Mutating an antibody Fv against a Cellulomonas DUF222 protein

The target was a DUF222 domain-containing protein from Cellulomonas, or possibly one domain of it: MTLVDQHHRVDPQVEARVRREVAGATWFQLAAATSRAHHEVDEARRGRDDDVLLRAVDRHTVLERVLAEATEQLHAPR

The starting binder was this antibody Fv: VH: QVQLVQSGAEVKKPGSSVKVSCKASGYTPPFYFDHWVRQAPGQGLEWIGVILTYYGLAAYNQKFKGRATITADKSTSTAYMELSSLRSEDTAVYYCARMEFIDDDDDLGSEVWGQGTLVTVSS VL: QIQLTQSPSSLSASVGDRVTITCSASSSNDDFYWYQQKPGKAPKAWIYKTSILASGVPSRFSGSGSGTDYTLTISSLQPEDFATYYCQQLDLDDSTFGGGTKVEIK

Structure prediction before any mutation:
Amino acid sequence: MTLVDQHHRVDPQVEARVRREVAGATWFQLAAATSRAHHEVDEARRGRDDDVLLRAVDRHTVLERVLAEATEQLHAPR
Amino acid sequence: QVQLVQSGAEVKKPGSSVKVSCKASGYTPPFYFDHWVRQAPGQGLEWIGVILTYYGLAAYNQKFKGRATITADKSTSTAYMELSSLRSEDTAVYYCARMEFIDDDDDLGSEVWGQGTLVTVSS
Amino acid sequence: QIQLTQSPSSLSASVGDRVTITCSASSSNDDFYWYQQKPGKAPKAWIYKTSILASGVPSRFSGSGSGTDYTLTISSLQPEDFATYYCQQLDLDDSTFGGGTKVEIK
């Protein structure tokens, strides 16, 4: 069990900004935003600008985290 | 066009569990929701929950929390809904429905329903 | 907690009539959907996102709404429109359906 642990360190300022942008979003809105961010990573991979790709990956990584947290909150005991 | 085929009808005793399957065939995009909805005889539609299969994330109607479990197996393109501690009021047709995202935006666009699975709970 | 109040629960109308079905929602987002269901069959998606007709839906159908009030309108009722119609809203904690409106042709 090794190298595709898929962890990516995100700039804390980027993380804070993305979290503010989606504050108040519904679970369904977060799922849609995460799906769109995934498509934007795919688009950026076809491009040749590494900075564009890194920003797309960072945004997608944060949205995946927020979506996972929102899902855990829906399952939390009362 | 995706097609959803559900497992066959089941007759269950109170207190037991049922697991309904929903197998997709045809093109499958990377991102979609599989919803589970039931309809008791002569009644309206009732939402049970949903799974976003790409991430393995599920959400539930609070009415079913603790009794319903929604899962998916990517390798067989099959979603499952399990309902435990069955009662007579759980007698219903159970549907799976797939919502897919449209290509040009982040809105849910197309929706396909399975044929339904009758679950009868009787002593 | 989300509640959709759909009215009327049933109606009877003549071919050619204008029919309006309403849903009142607890939130004002446009993740609002309509379904048609005929007896013995699975529901069909009919209207997406308040106003977008699903593929194959006749243009006599329309959807509208703002705030908490949403409608499905049939401009000229046809015999094949006999069905039960449900609204649905996707919102914060879950998804919920309205109680349904059974449309009968006189």

The site was mostly helical, taking in target residues from Thr26 to His39 and from His60 to Ala76. Target Trp27 and Phe28 met a largely hydrophobic cluster of heavy Phe33, His35, Val50 and Leu52, together with light Leu90. Heavy CDR2 also reached target Leu67 and His75, while heavy CDR3 lay by target Arg36.

Every structure here was computed, and every effect on binding was judged from those models, with nothing measured. Numbering runs sequentially along each chain, and binder residues are labelled heavy or light. Each mutant was compared with the parent sequence, meaning the best design up to that point.

The first mutant was heavy F101Y + light L92K. Heavy Phe101 had rested on target Ala32 and Ser35, and light Leu92 on target Thr26. The predicted consequence was preserved binding, and the parent sequence stayed. The tyrosine kept only Ala32, while the lysine still reached Thr26, suggesting that both positions could accept some polarity.

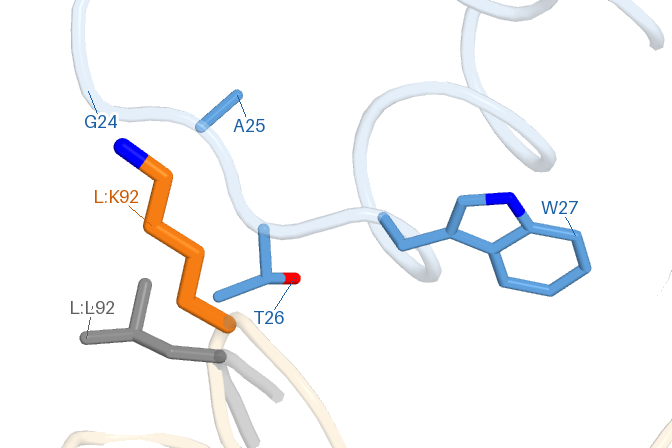
Light L92K by target Thr26 and Trp27, with the old side chain gray, the new one orange and target residues blue. Only one of the repeated predictions is pictured each time, with dashes for its possible hydrogen bonds; a bond that most other predictions lack is treated as absent in the text.

Light L92R changed that same leucine beside target Thr26, this time alone. I'd call it neutral for predicted binding. The arginine also lay against Thr26, so this contact apparently did not require a hydrophobic residue.

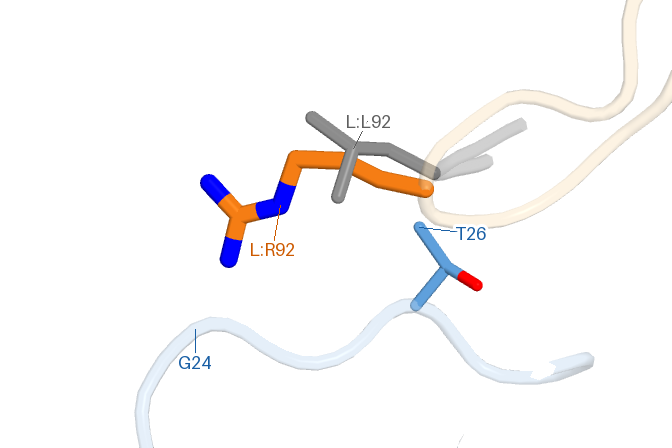
Light L92R with target Gly24 and Thr26.

In heavy Y54R + light D93R, the old tyrosine had leaned on target His38 and the aspartate had grazed target Leu74. Against the parent sequence, the pair was predicted to make a poorer binder. The arginines contacted those same residues, but light Arg93 sat close to target Arg78. Repulsion between like charges was a plausible cause, although neither mutation was tested alone.

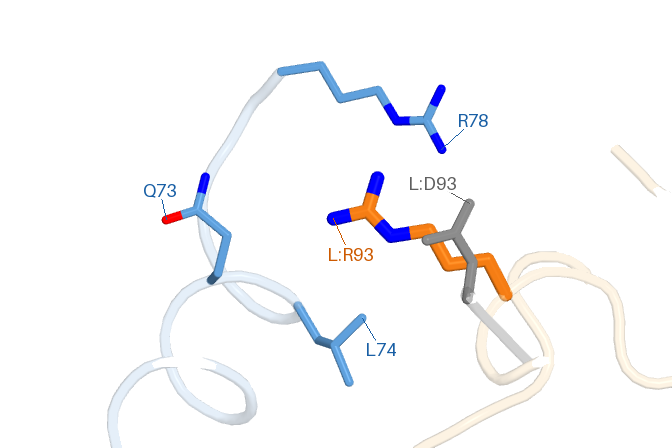
Light D93R with target Gln73, Leu74 and Arg78.

Heavy Y55V replaced a tyrosine that lay against target Thr34, Glu64 and Leu67 and hydrogen-bonded to target His60 and Glu64. The computed consequence was weakened binding. The mutant could not be placed reliably on the target, so I can only infer that valine was too short to span this surface.

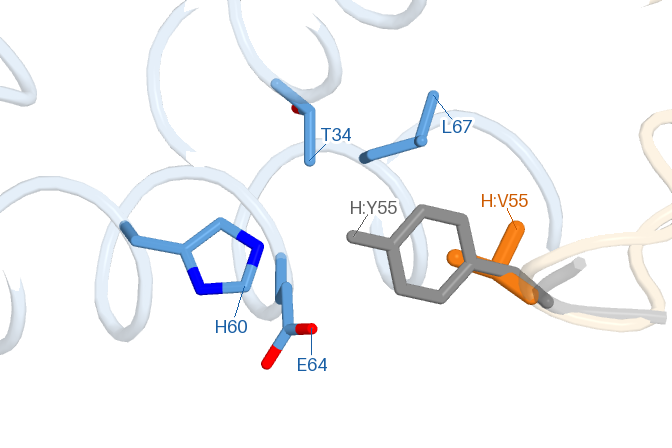
Heavy Y55V, overlaid on the earlier design's pose, with target Thr34, His60, Glu64 and Leu67.

Heavy Y55H put a different ring among those same contacts. I'd call it a loser for predicted binding. Histidine stayed against target Thr34 and Glu64, but lost Leu67 and the tyrosine's hydrogen bonds. Together with the valine result, this suggested that the position needed tyrosine's full reach.

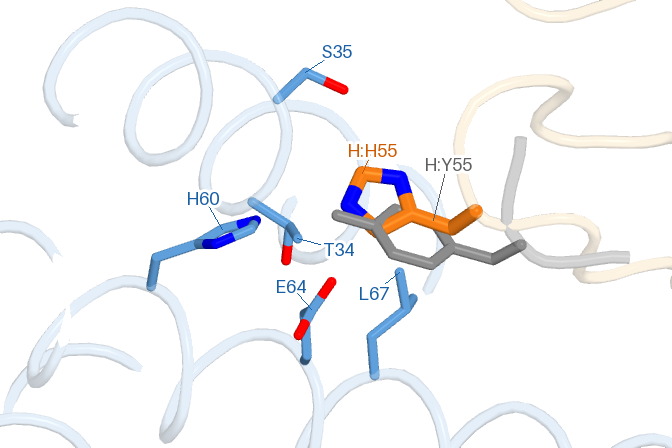
Heavy Y55H with target Thr34, His60, Glu64 and Leu67.

Next came heavy L57S + light L92M. Heavy Leu57 had covered target Leu67 and Thr71, and light Leu92 had met target Thr26. The models made this a poorer binder than the parent sequence. The serine contacted target Trp27 instead, and the methionine only brushed the target. Since light position 92 had tolerated other long side chains, I suspect the lost hydrophobic cover over Leu67.

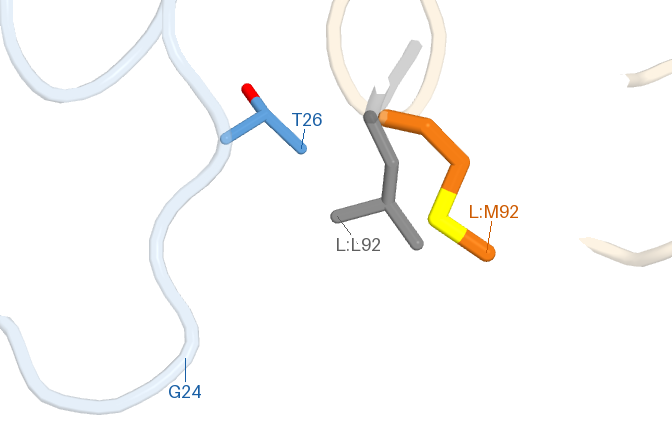
Light L92M with target Gly24 and Thr26.

In heavy A58T + D105E, the alanine's backbone had hydrogen-bonded to target His75, and the aspartate had just skimmed target Arg36. The predicted consequence was strengthened binding, and this became the parent sequence. Both new residues repeated the old contacts. Nearby, heavy Ala59 gained contact with target Trp27 as heavy Leu52 eased away, and heavy Tyr55 lost its bond to target His60. These shifts did not clearly explain the gain.

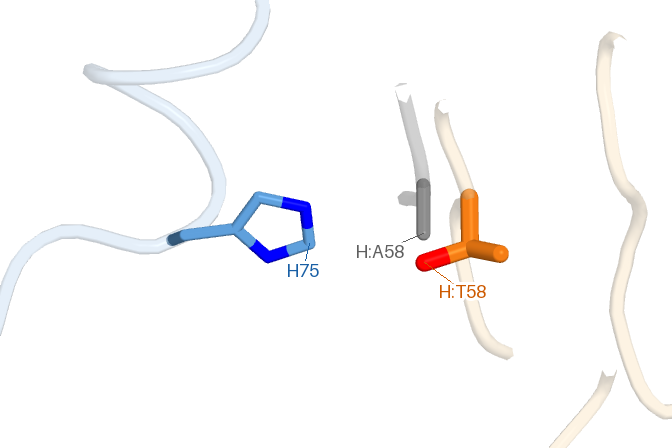
Heavy A58T with target His75.

Heavy F31A + F101S exchanged two aromatic rings for small side chains. Heavy Phe31 had lain on target Ser35 and His38, and heavy Phe101 on target Ala31, Ala32 and Ser35. I'd call the pair a loser for modelled binding. The alanine hardly reached Ser35, while the new serine hydrogen-bonded to it. That bond probably could not repay the loss of so much nonpolar surface along the helix.

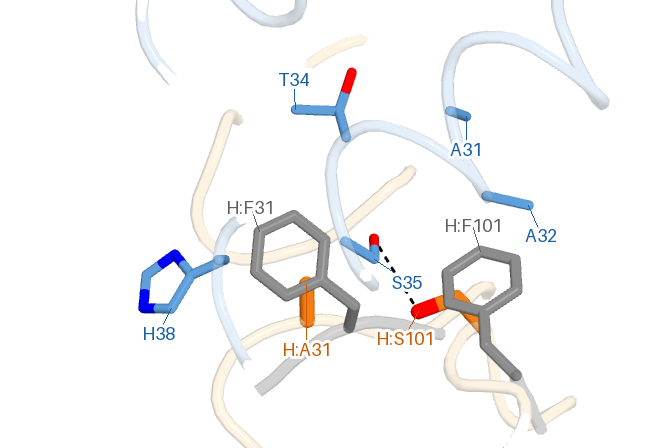
Heavy F31A + F101S with target Ala31, Ala32, Ser35 and His38.

Light L90K changed a leucine that sat against target Phe28. Compared with the parent sequence, it was predicted to be a far poorer binder. The lysine made only glancing contact with the ring. Placing a charge in a hydrophobic cluster is generally costly, and the leucine's close fit was probably missed as well.

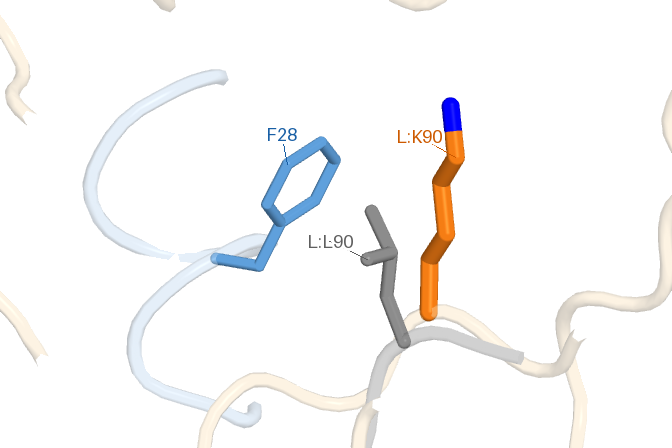
Light L90K with target Phe28.

Heavy D106G removed an aspartate side chain that rested against target Arg36. The consequence in the models was weakened binding. Glycine scarcely reached target Ala32 and Arg36. An acidic group likely suited the positive arginine, and glycine may also have loosened the loop.

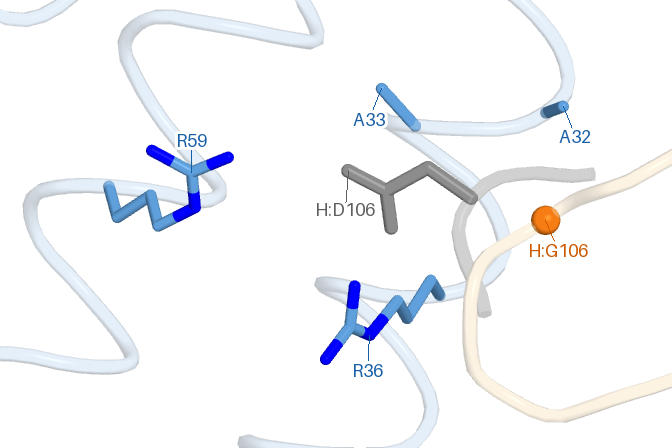
Heavy D106G with target Ala32, Arg36 and Arg59.

Heavy L52V shortened a leucine that by now made only light contact with target Trp27, Ala31 and Leu67. I'd call it a loser for predicted binding, by a wide margin. No trustworthy arrangement of the complex emerged, and the leucine's faint contacts did not explain so large a drop. Perhaps valine, which branches next to the backbone, disturbed the shape of heavy CDR2.

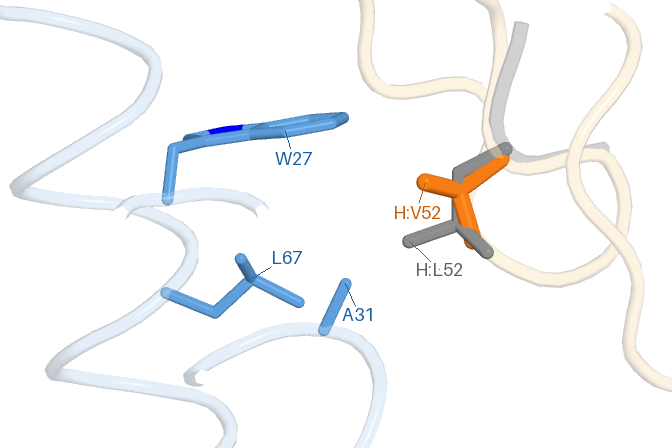
Heavy L52V with target Trp27, Ala31 and Leu67.

Light L90V returned to the leucine on target Phe28, with a smaller hydrophobic side chain. Against the parent sequence, the prediction was a far poorer binder. Valine still touched Phe28, so a simple loss of contact was not the explanation. With lysine and valine both costly, I infer that leucine's length and shape mattered along with its hydrophobicity.

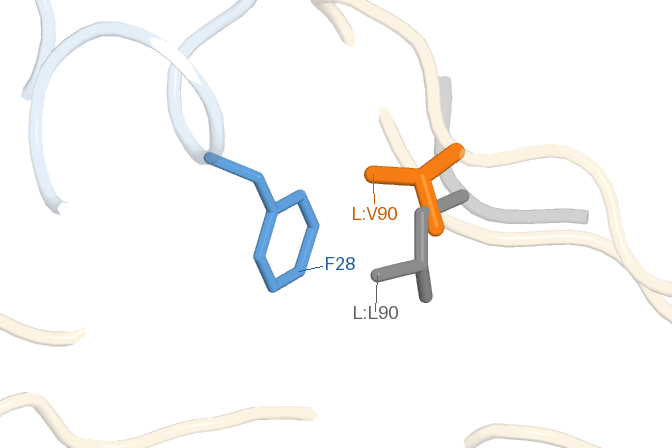
Light L90V with target Phe28.

Light D91H + D93I replaced two aspartates, the first lightly touching target Thr26 and Phe28, the second lying against target Leu74. The computed consequence was weakened binding. Histidine settled on Thr26 and isoleucine kept Leu74, but light Asp31 lost a hydrogen bond to target Gln29, and heavy Ala59 left target Trp27. The aspartates may have helped position the surrounding loops.

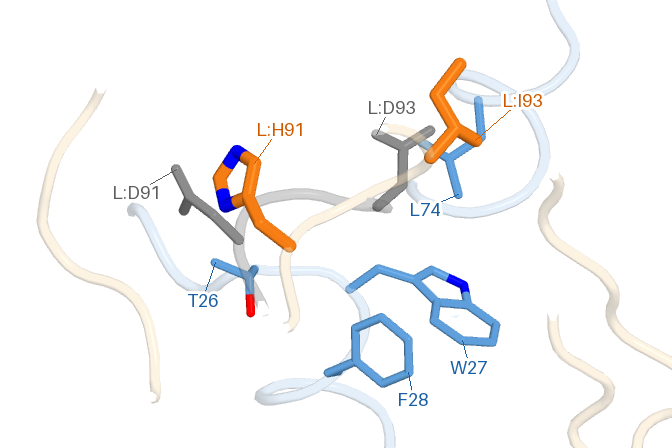
Light D91H + D93I with target Thr26, Trp27, Phe28 and Leu74.

Light L92G removed the side chain of a leucine whose backbone now hydrogen-bonded to that of target Trp27. I'd call it a winner for predicted binding, and it joined the parent sequence. The glycine's backbone bonded to target Thr26 and to the backbone of target Phe28. Farther off, heavy Tyr55 switched its hydrogen bond from target Glu64 to His60. No mutant with a long replacement here had helped, so glycine's small size or flexibility probably let the main chain fit better.

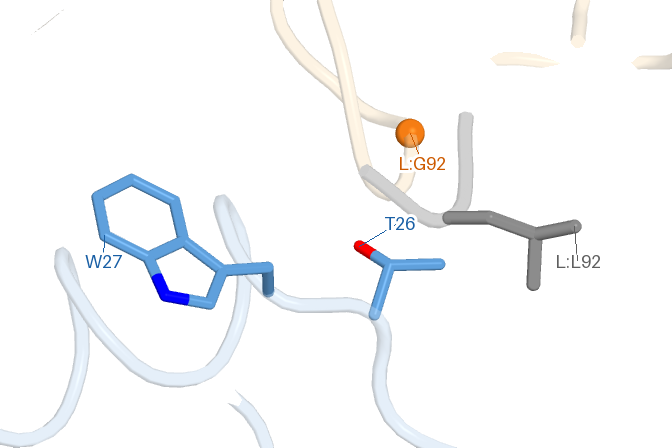
Light L92G with target Thr26 and Trp27.

In light L90K + D94T, the leucine had pressed on target Phe28, which the aspartate only grazed. The pair was predicted to leave a far poorer binder than the parent sequence. This time lysine did lie against Phe28, while threonine remained peripheral. Since L90K had been very costly alone, it was the likely cause, and merely reaching the ring seemed insufficient.

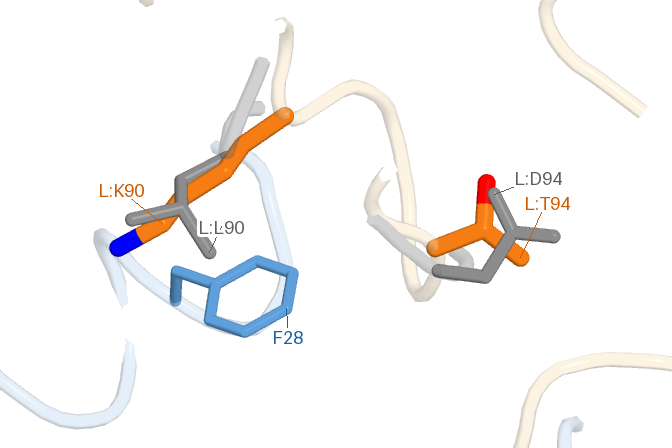
Light L90K + D94T with target Phe28, the earlier binder overlaid on the new pose.

Then came heavy A59Y + light D93I. Heavy Ala59 had touched target Trp27, and light Asp93 had contacted target Thr26 and Leu74 while hydrogen-bonding to the Trp27 backbone. The predicted consequence was greatly weakened binding. Tyrosine spread over target Trp27, Phe28 and Leu74, whereas isoleucine lost the hydrogen bond and hardly met Leu74. Crowding by the ring, the missing bond, or both could have been responsible.

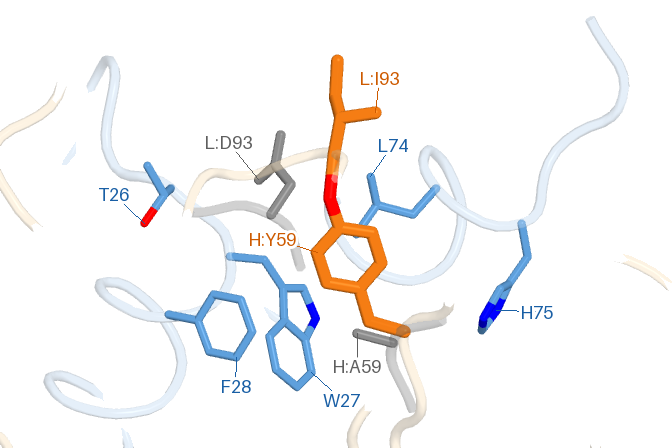
Heavy A59Y + light D93I with target Thr26, Trp27, Phe28 and Leu74.

In heavy T58V + D103S, the threonine had by now bonded to target His75 through both backbone and side chain, and the aspartate had leaned on target Arg36. I'd call the pair neutral for modelled binding, and it was not carried forward. Valine kept the backbone bond, while serine found no lasting contact. Apparently neither the threonine's hydroxyl nor this aspartate was essential.

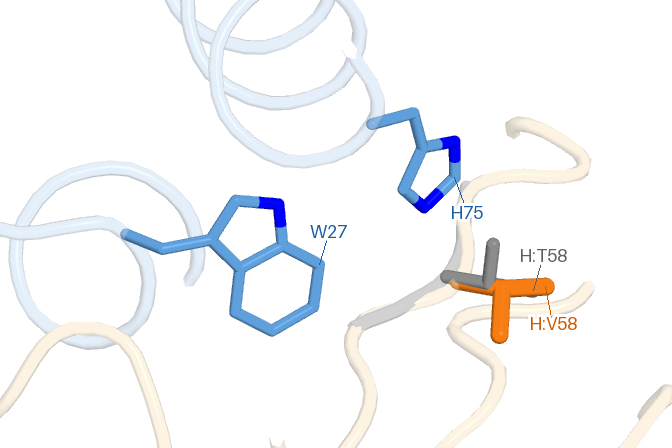
Heavy T58V with target Trp27 and His75.

Heavy F33L + F101L turned two phenylalanines into leucines. Heavy Phe33 had contacted target Trp27, Phe28 and Ala31, and heavy Phe101 had contacted target Ala32 and Ser35. Against the parent sequence, this was predicted to be a better binder, and both mutations were kept. Heavy Leu33 held Trp27 and Phe28, heavy Leu101 covered Ala31, Ala32 and Ser35, and heavy Ile102 gained target His39, although light Gly92 lost its bond to Phe28. The leucines may have fitted the helix more closely, but neither could be credited alone.

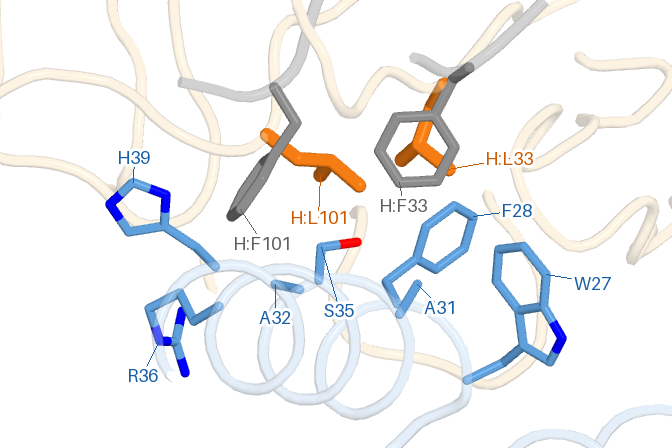
Heavy F33L + F101L with target Trp27, Phe28, Ala31, Ala32, Ser35 and His39.

That mutant was the best design overall, carrying heavy F33L + A58T + F101L + D105E and light L92G. It was predicted to bind far better than the starting Fv, and its interface was modelled with confidence.

Its sequence was: VH: QVQLVQSGAEVKKPGSSVKVSCKASGYTPPFYLDHWVRQAPGQGLEWIGVILTYYGLTAYNQKFKGRATITADKSTSTAYMELSSLRSEDTAVYYCARMELIDDEDDLGSEVWGQGTLVTVSS VL: QIQLTQSPSSLSASVGDRVTITCSASSSNDDFYWYQQKPGKAPKAWIYKTSILASGVPSRFSGSGSGTDYTLTISSLQPEDFATYYCQQLDGDDSTFGGGTKVEIK

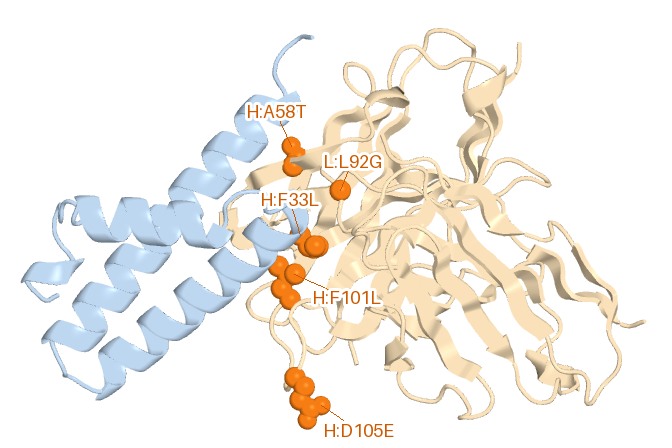
The final complex, with the target pale blue, the binder pale orange and the side chains that differ from the start as orange spheres.

So what did this target want from a binder? The predictions favored a closely fitted hydrophobic cradle for target Trp27 and Phe28, with leucine at light 90 and heavy 52. Along the helix from target Ala31 to His39, they favored substantial nonpolar side chains: phenylalanine retained at heavy 31, and leucines, tested together, at heavy 33 and 101. Toward target His60, Glu64 and Leu67, they preferred tyrosine at heavy 55 and probably leucine at heavy 57.

Around that core, the predictions favored glycine at light 92 and aspartate at heavy 106, in the acidic loop facing target Arg36. Threonine or valine served at heavy 58, whose backbone met target His75. Aspartate at light 93 and a small residue at heavy 59 also looked worth keeping, though that evidence came only from paired mutations. The changes to avoid, by these predictions, were charge at light 90, valine at light 90 or heavy 52, a shorter side chain at heavy 55, and stripping the bulk from heavy 31 and 101 together.